# Reading a nanobody interface with a YCII-related protein

The target is a YCII-related domain-containing protein from Actinomycetota, or possibly one domain of it. The binder is a 124-residue nanobody.

Target sequence: MSYLWTAELTPGAETSDDDLAGAGIGKRFDDQAQAEAWLAEYYDDLSDLGVAQVSLFEEDRLVYGPMSLDEQ

Starting nanobody: QVQLQESGGGLVQAGDSLRLSCAASGRIAINLAFGWFRQAPGKEREFVAGIELIDGSTHYADFVKGRFTISRDNVKNTVYLQMNSLKPEDTAVYYCAAKFWIRGSWAAEYFHYWGQGTQVTVSS

Predicted starting complex, target first:
Amino acid sequence: MSYLWTAELTPGAETSDDDLAGAGIGKRFDDQAQAEAWLAEYYDDLSDLGVAQVSLFEEDRLVYGPMSLDEQ
Amino acid sequence: QVQLQESGGGLVQAGDSLRLSCAASGRIAINLAFGWFRQAPGKEREFVAGIELIDGSTHYADFVKGRFTISRDNVKNTVYLQMNSLKPEDTAVYYCAAKFWIRGSWAAEYFHYWGQGTQVTVSS
């Protein structure tokens, strides 16, 4: 039904759940393409916030991940 | 944001070679994939070649087989398209594009970062 990104933080990061929610973690998307487009636009902000990896879920099903946001 | 800039296009004769470059700047995540696309006037944009950064895997459209090679320079964050044995039907604007490799598809609608394009013209 809906898609969302979950986040794993860099070890030692103290980012709060509220900070993650404010950045869009937990936002629901109607389809996978919208979720992917959102990530392409905002992954820099997530990385700056201390997010190391993201995973994409459709409801409770893992669709993809974990995927590292680390720089090459 | 990833920013892409193509270079190396030009006018050449049939049978010639040309190397296109795509300079990538911004934060280059390890899970990105890069692709070359082309579009001739009146035609749809079509996939040419792609490379996944994480393991260096390469992919080619059927029409390319044996003539073009995609490669990258990790230090310079540059992706290349070596085009050999060029034909007049290779005439097009060539675009560099990038996406996160989430779906194993090279369809253009899945790419979110695009360069401005570089013209390649192959005369008889």

The target's site combines a helical surface from Gln32 to Ser47, the strand residues Trp5 and Tyr64, and a tail from Met67 to Gln72. The nanobody meets it mainly through its CDR1 and CDR3 loops. Numbering is sequential along each chain and follows no antibody scheme.

All structures here are computed, so every effect on binding is a prediction, not a measurement. Each candidate is made from, and compared with, the best sequence so far, called the working design.

## Candidate 1: R27K, R103P, Y113F

Following R27K, R103P and Y113F, predicted binding is essentially unaltered. In CDR1, Lys27 keeps most of arginine's contacts but loses the hydrogen bond to the backbone of target Leu69. In CDR3, Pro103 rests on target Tyr64, giving up a salt bridge to target Glu36. Binder Phe113 loses the bond to target Ala40's backbone but adds packing on target Tyr43. Gains and losses may cancel, and the starting design stays.

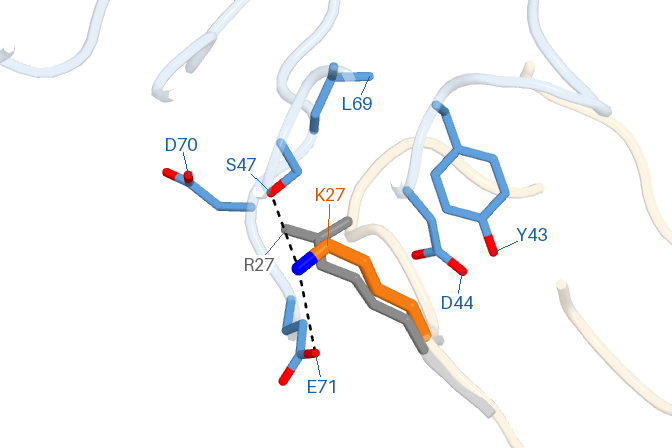
R27K near target Tyr43, Ser47 and Leu69, with the old side chain gray, the new one orange and target residues blue. Here and below, any dashes link polar atoms that lie close in one sampled model; the description keeps to bonds found in a majority of the models.

## Candidate 2: N31L

Predicted affinity after N31L stands below that of the working design. In CDR1, Asn31 lies against target Met67 and hydrogen-bonds to the backbone of target Ser68. Leucine's side chain cannot form that bond, a plausible cause, although the candidate cannot be placed reliably on the target.

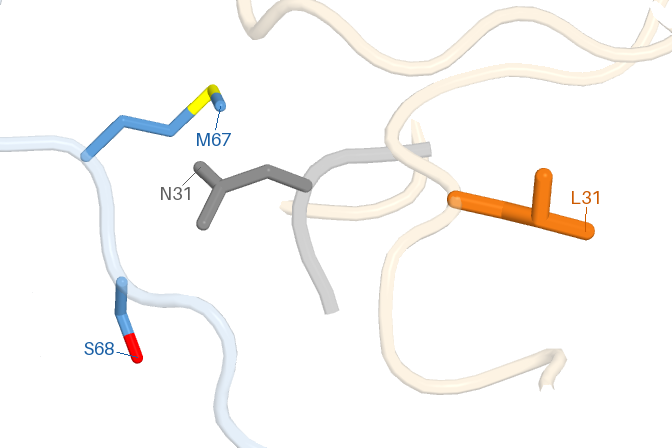
N31L laid onto the earlier design's pose, beside target Met67 and Ser68.

## Candidate 3: F100S, R103I, Y113E

Introduced into the working design, F100S, R103I and Y113E produce a loss in predicted binding. In CDR3, Phe100 covers a hydrophobic patch of target Leu39, Ala40, Tyr43 and Met67, which serine is probably too small and polar to fill. The binder also loses Arg103's charge and Tyr113's ring. No dependable pose emerges, and no single substitution can be blamed.

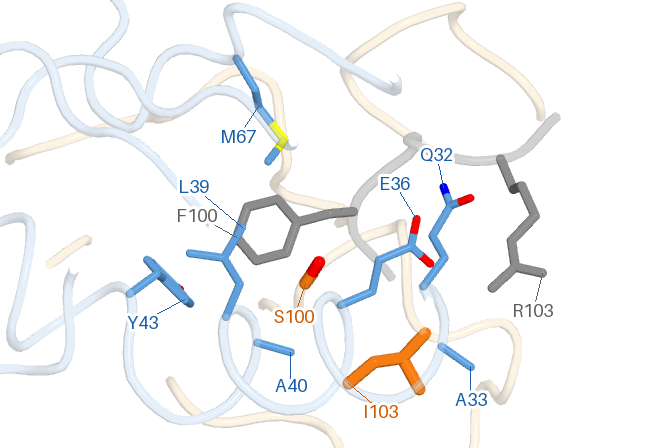
F100S and R103I with target Glu36, Leu39, Ala40, Tyr43 and Met67.

## Candidate 4: L53T, R103W, Y113S

For binding to this target, L53T, R103W and Y113S are together predicted to be unfavorable. Leu53 in CDR2 only grazes target Gln72, whereas binder Arg103 and Tyr113 make polar bonds to the helical surface. Losing those bonds may matter, but the new contacts are uncertain.

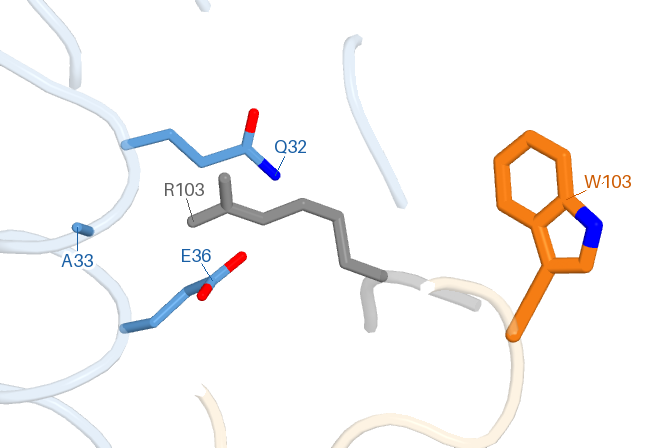
R103W laid onto the earlier design's pose, near target Gln32, Ala33 and Glu36.

## Candidate 5: A29V

The binder receives A29V, and the predicted outcome is an improvement. In CDR1, Ala29 merely brushes target Tyr43 and the tail. Valine packs against target Tyr43 and Leu69, suggesting that its extra methyl groups fill spare hydrophobic space. Binder Ile30 and Arg72 gain contacts with target Gln72, while binder Ile30 and Asn31 lose hydrogen bonds to the tail's backbone. A29V is carried forward.

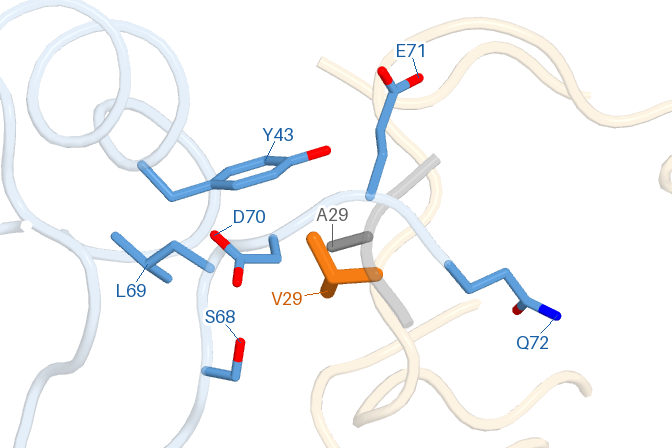
A29V with target Tyr43 and the tail from Ser68 to Gln72.

## Candidate 6: I102F

Following I102F, modelled binding is about the same. In CDR3, Ile102 sits against target Trp5, Glu36 and Tyr64. Phenylalanine also reaches target Leu39 and Met67, but binder Phe100 loses its own contact with that leucine. The rings may simply redistribute the packing, and Ile102 stays.

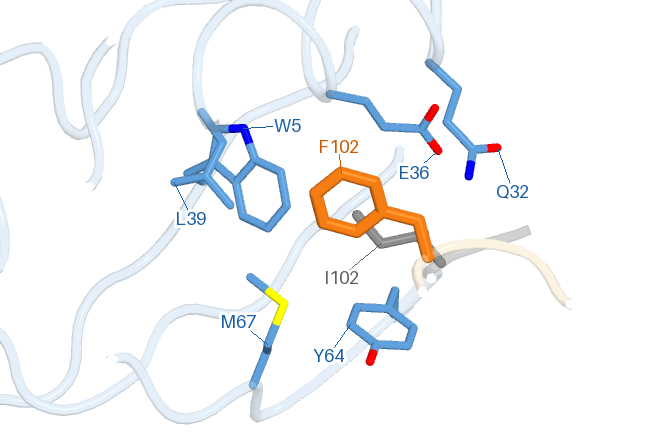
I102F among target Trp5, Glu36, Leu39, Tyr64 and Met67.

## Candidate 7: N31I

Computed affinity after N31I falls far below that of the working design. Binder Asn31 now hydrogen-bonds to target Tyr64 and still touches target Met67. The isoleucine candidate has no trustworthy pose, but together with N31L it suggests that this position needs a polar group.

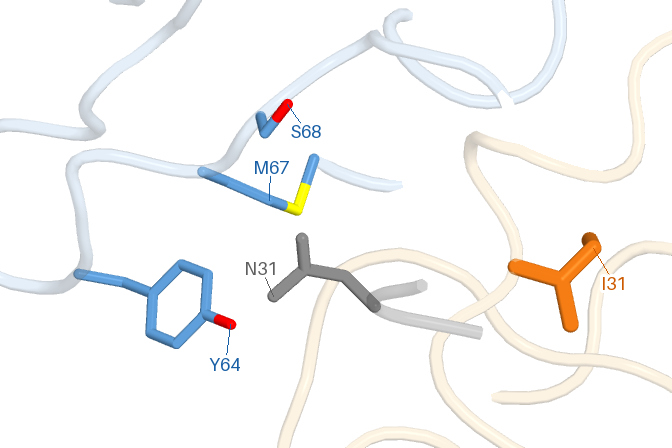
N31I laid onto the earlier design's pose, beside target Tyr64, Met67 and Ser68.

## Candidate 8: R27T, N31L, L53V

In the working design, R27T, N31L and L53V produce a large loss in expected binding. Binder Arg27 stretches across target Tyr43, Ser47, Leu69 and Glu71, a span that threonine probably cannot cover. N31L is already unfavorable alone, and binder Leu53 has little contact to lose. With the pose unresolved, their contributions remain unclear.

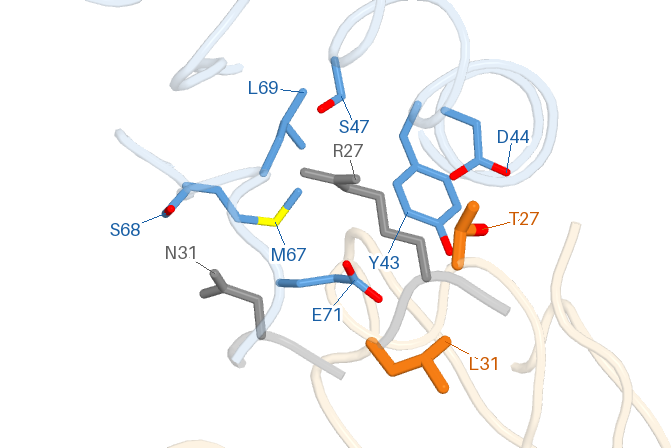
R27T and N31L laid onto the earlier design's pose, with target Tyr43, Ser47, Met67 and Leu69.

## Candidate 9: R27E, I102V, Y113L

The combination of R27E, I102V and Y113L is predicted to be strongly unfavorable. Binder Glu27 would bring negative charge near target Asp44 and Glu71, Val102 shortens a packing side chain, and Leu113 removes the ring lying on target Ala40. Repulsion and poorer packing are reasonable guesses, but no reliable structure supports them.

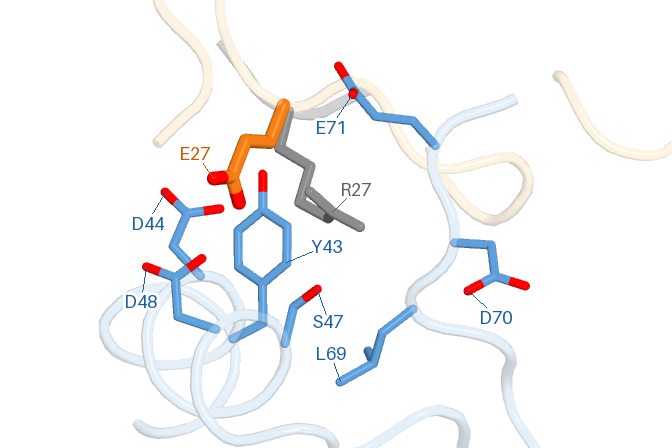
R27E laid onto the earlier design's pose, near target Asp44, Asp48, Asp70 and Glu71.

## Candidate 10: I30R, F100M, I102T

The binder takes on I30R, F100M and I102T, and the computed outcome is a steep decline. Binder Ile30 leans on target Gln72, while Phe100 and Ile102 cover the target's hydrophobic surface. Their replacements are respectively charged, flexible and more polar. They may erode that packing together, though how this candidate sits is uncertain.

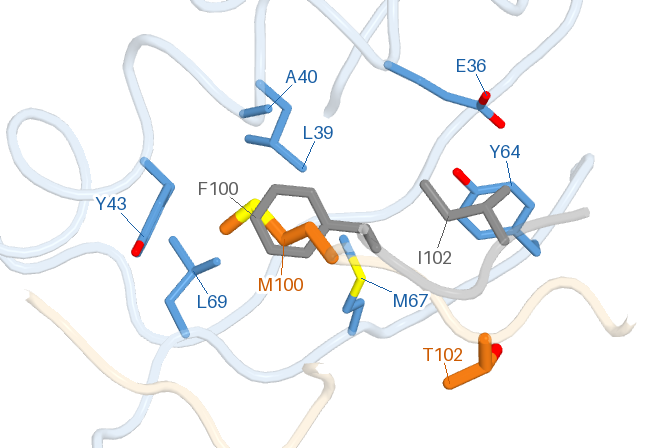
F100M and I102T with target Glu36, Leu39, Tyr43, Tyr64 and Met67.

## Candidate 11: L32F

Following L32F, predicted binding is greatly enhanced. Leu32 in CDR1 makes no lasting target contact, whereas phenylalanine reaches target Tyr43. Aromatic packing probably helps directly and may also settle the loop: binder Ile30 and Asn31 regain hydrogen bonds to the backbone of target Asp70 and Ser68. Some contacts lapse, including binder Phe100's with target Ala40. L32F joins A29V in the working design.

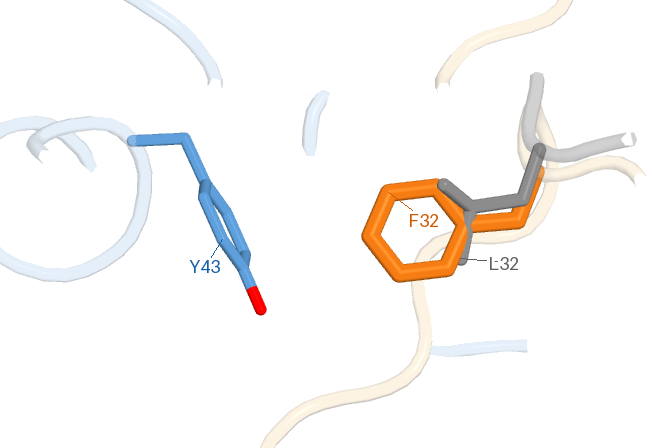
L32F beside target Tyr43.

## Candidate 12: Y113M

Expected affinity after Y113M is lower than that of the working design. Methionine still touches target Ala40 but loses tyrosine's hydrogen bond to its backbone. Binder Asn31 also loses its bond to target Ser68, and gains elsewhere do not compensate. Since Phe113 is tolerated within candidate 1, the ring may matter as well as the hydroxyl.

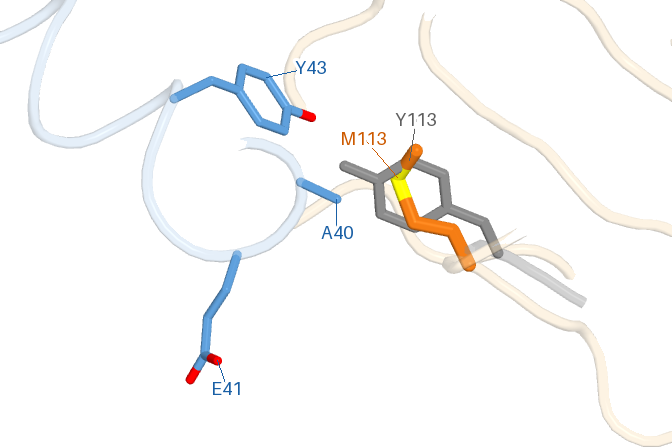
Y113M near target Ala40, Glu41 and Tyr43.

## Candidate 13: R103Q

Placed in the working design, R103Q produces a loss in modelled binding. Glutamine retains the packing on target Gln32, but the salt bridge to target Glu36 becomes a hydrogen bond, and binder Asn31 releases target Ser68. Charge pairing appears useful here, although candidate 1 suggests that other changes can offset its loss.

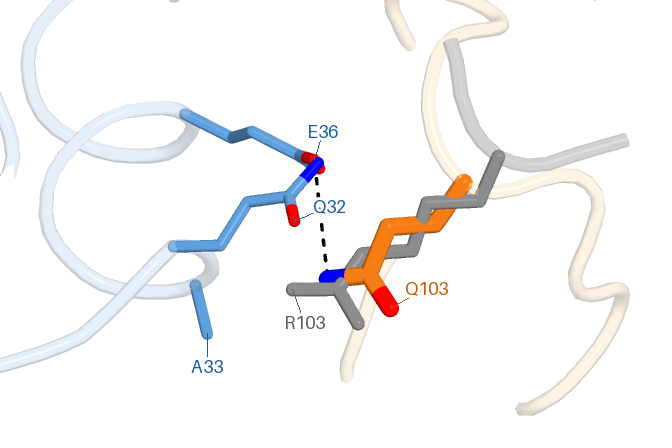
R103Q with target Gln32, Ala33 and Glu36.

## Candidate 14: F32S

Against this target, F32S is computed to be highly unfavorable. Serine loses the contact with target Tyr43 and finds no steady replacement, while binder Phe100 slips off target Leu69. Neither serine nor leucine engages the tyrosine, which supports a need for the ring's reach. The binder keeps Phe32.

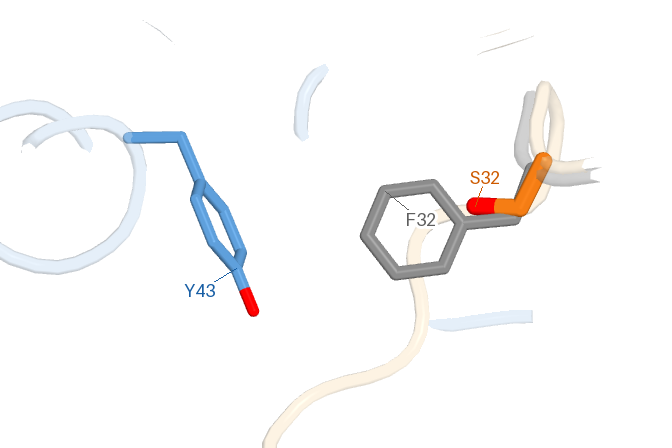
F32S beside target Tyr43.

## Candidate 15: V29A, F32L, G104D

The binder is changed by V29A, F32L and G104D, and predicted binding declines. The reversions undo the packing of binder Val29 and Phe32 around target Tyr43 and Leu69, which probably explains the drop. Asp104 in CDR3, like glycine, makes no persistent target contact, and its own effect is unclear.

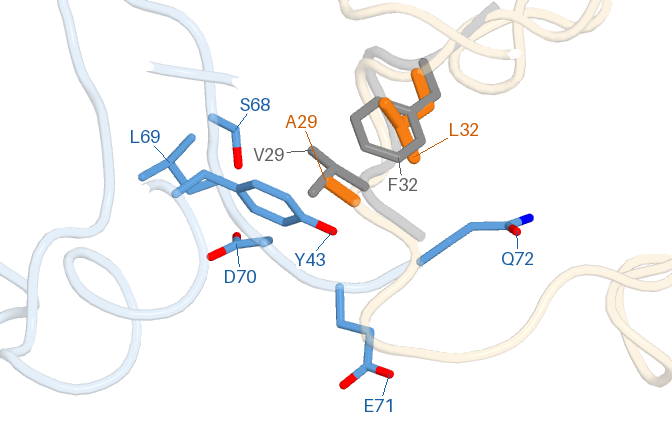
V29A and F32L with target Tyr43 and the tail from Ser68 to Gln72.

## Candidate 16: N31D, G104A, Y110N

Following N31D, G104A and Y110N, predicted binding is enhanced. Binder Asp31 stays against target Met67 and trades the bond to target Ser68 for hydrogen bonding and packing with target Tyr64, whose hydroxyl suits a carboxylate partner. CDR3 positions 104 and 110 have no steady target contact before or after.

Among other shifts, binder Phe100 and Ile102 regain target Ala40 and Trp5, respectively, while binder Val29 loses target Tyr43. The credit cannot be divided, and all three substitutions are carried forward.

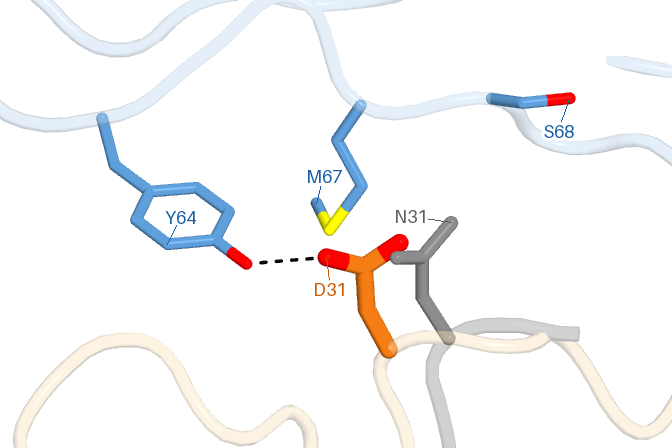
N31D with target Tyr64, Met67 and Ser68.

## The resulting design

Candidate 16 is the best overall. It carries A29V, N31D, L32F, G104A and Y110N, and is predicted to bind far better than the starting nanobody, with a confidently modelled interface.

Final sequence: QVQLQESGGGLVQAGDSLRLSCAASGRIVIDFAFGWFRQAPGKEREFVAGIELIDGSTHYADFVKGRFTISRDNVKNTVYLQMNSLKPEDTAVYYCAAKFWIRASWAAENFHYWGQGTQVTVSS

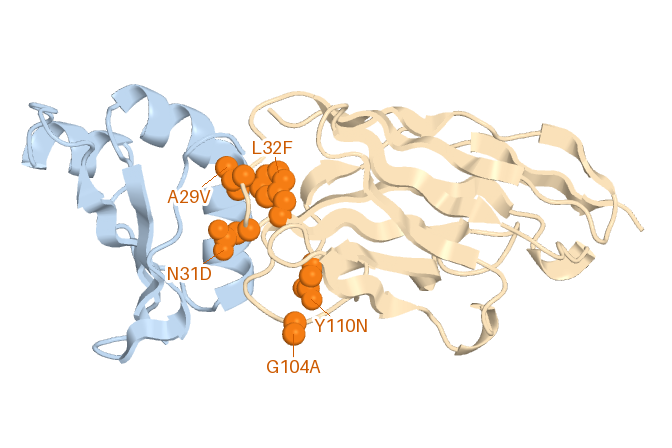
The final complex, with the target pale blue, the binder pale orange and side chains that differ from the start as orange spheres.

## What this target wants

In the binder's CDR1, the predictions favor an aromatic ring at 32 against target Tyr43 and a compact hydrophobic side chain at 29 against target Leu69. Single substitutions support both. They also favor a small hydrogen-bonding residue at 31, asparagine or aspartate, and a long, positively charged one at 27 near target Asp44 and Glu71.

In CDR3, the favored design keeps Phe100 over the hydrophobic patch, although this position, like 27, is only ever changed alongside others. Isoleucine or phenylalanine suits 102, arginine at 103 pairs with target Glu36, and an aromatic residue at 113 covers target Ala40. Binder His112 also lies on the helical surface but remains untested.

The predictions argue against leucine or isoleucine at 31, losing the ring at 32 or 113, and swapping Arg103 for glutamine. More tentatively, they disfavor short or acidic residues at 27 and smaller or polar ones at 100 and 102.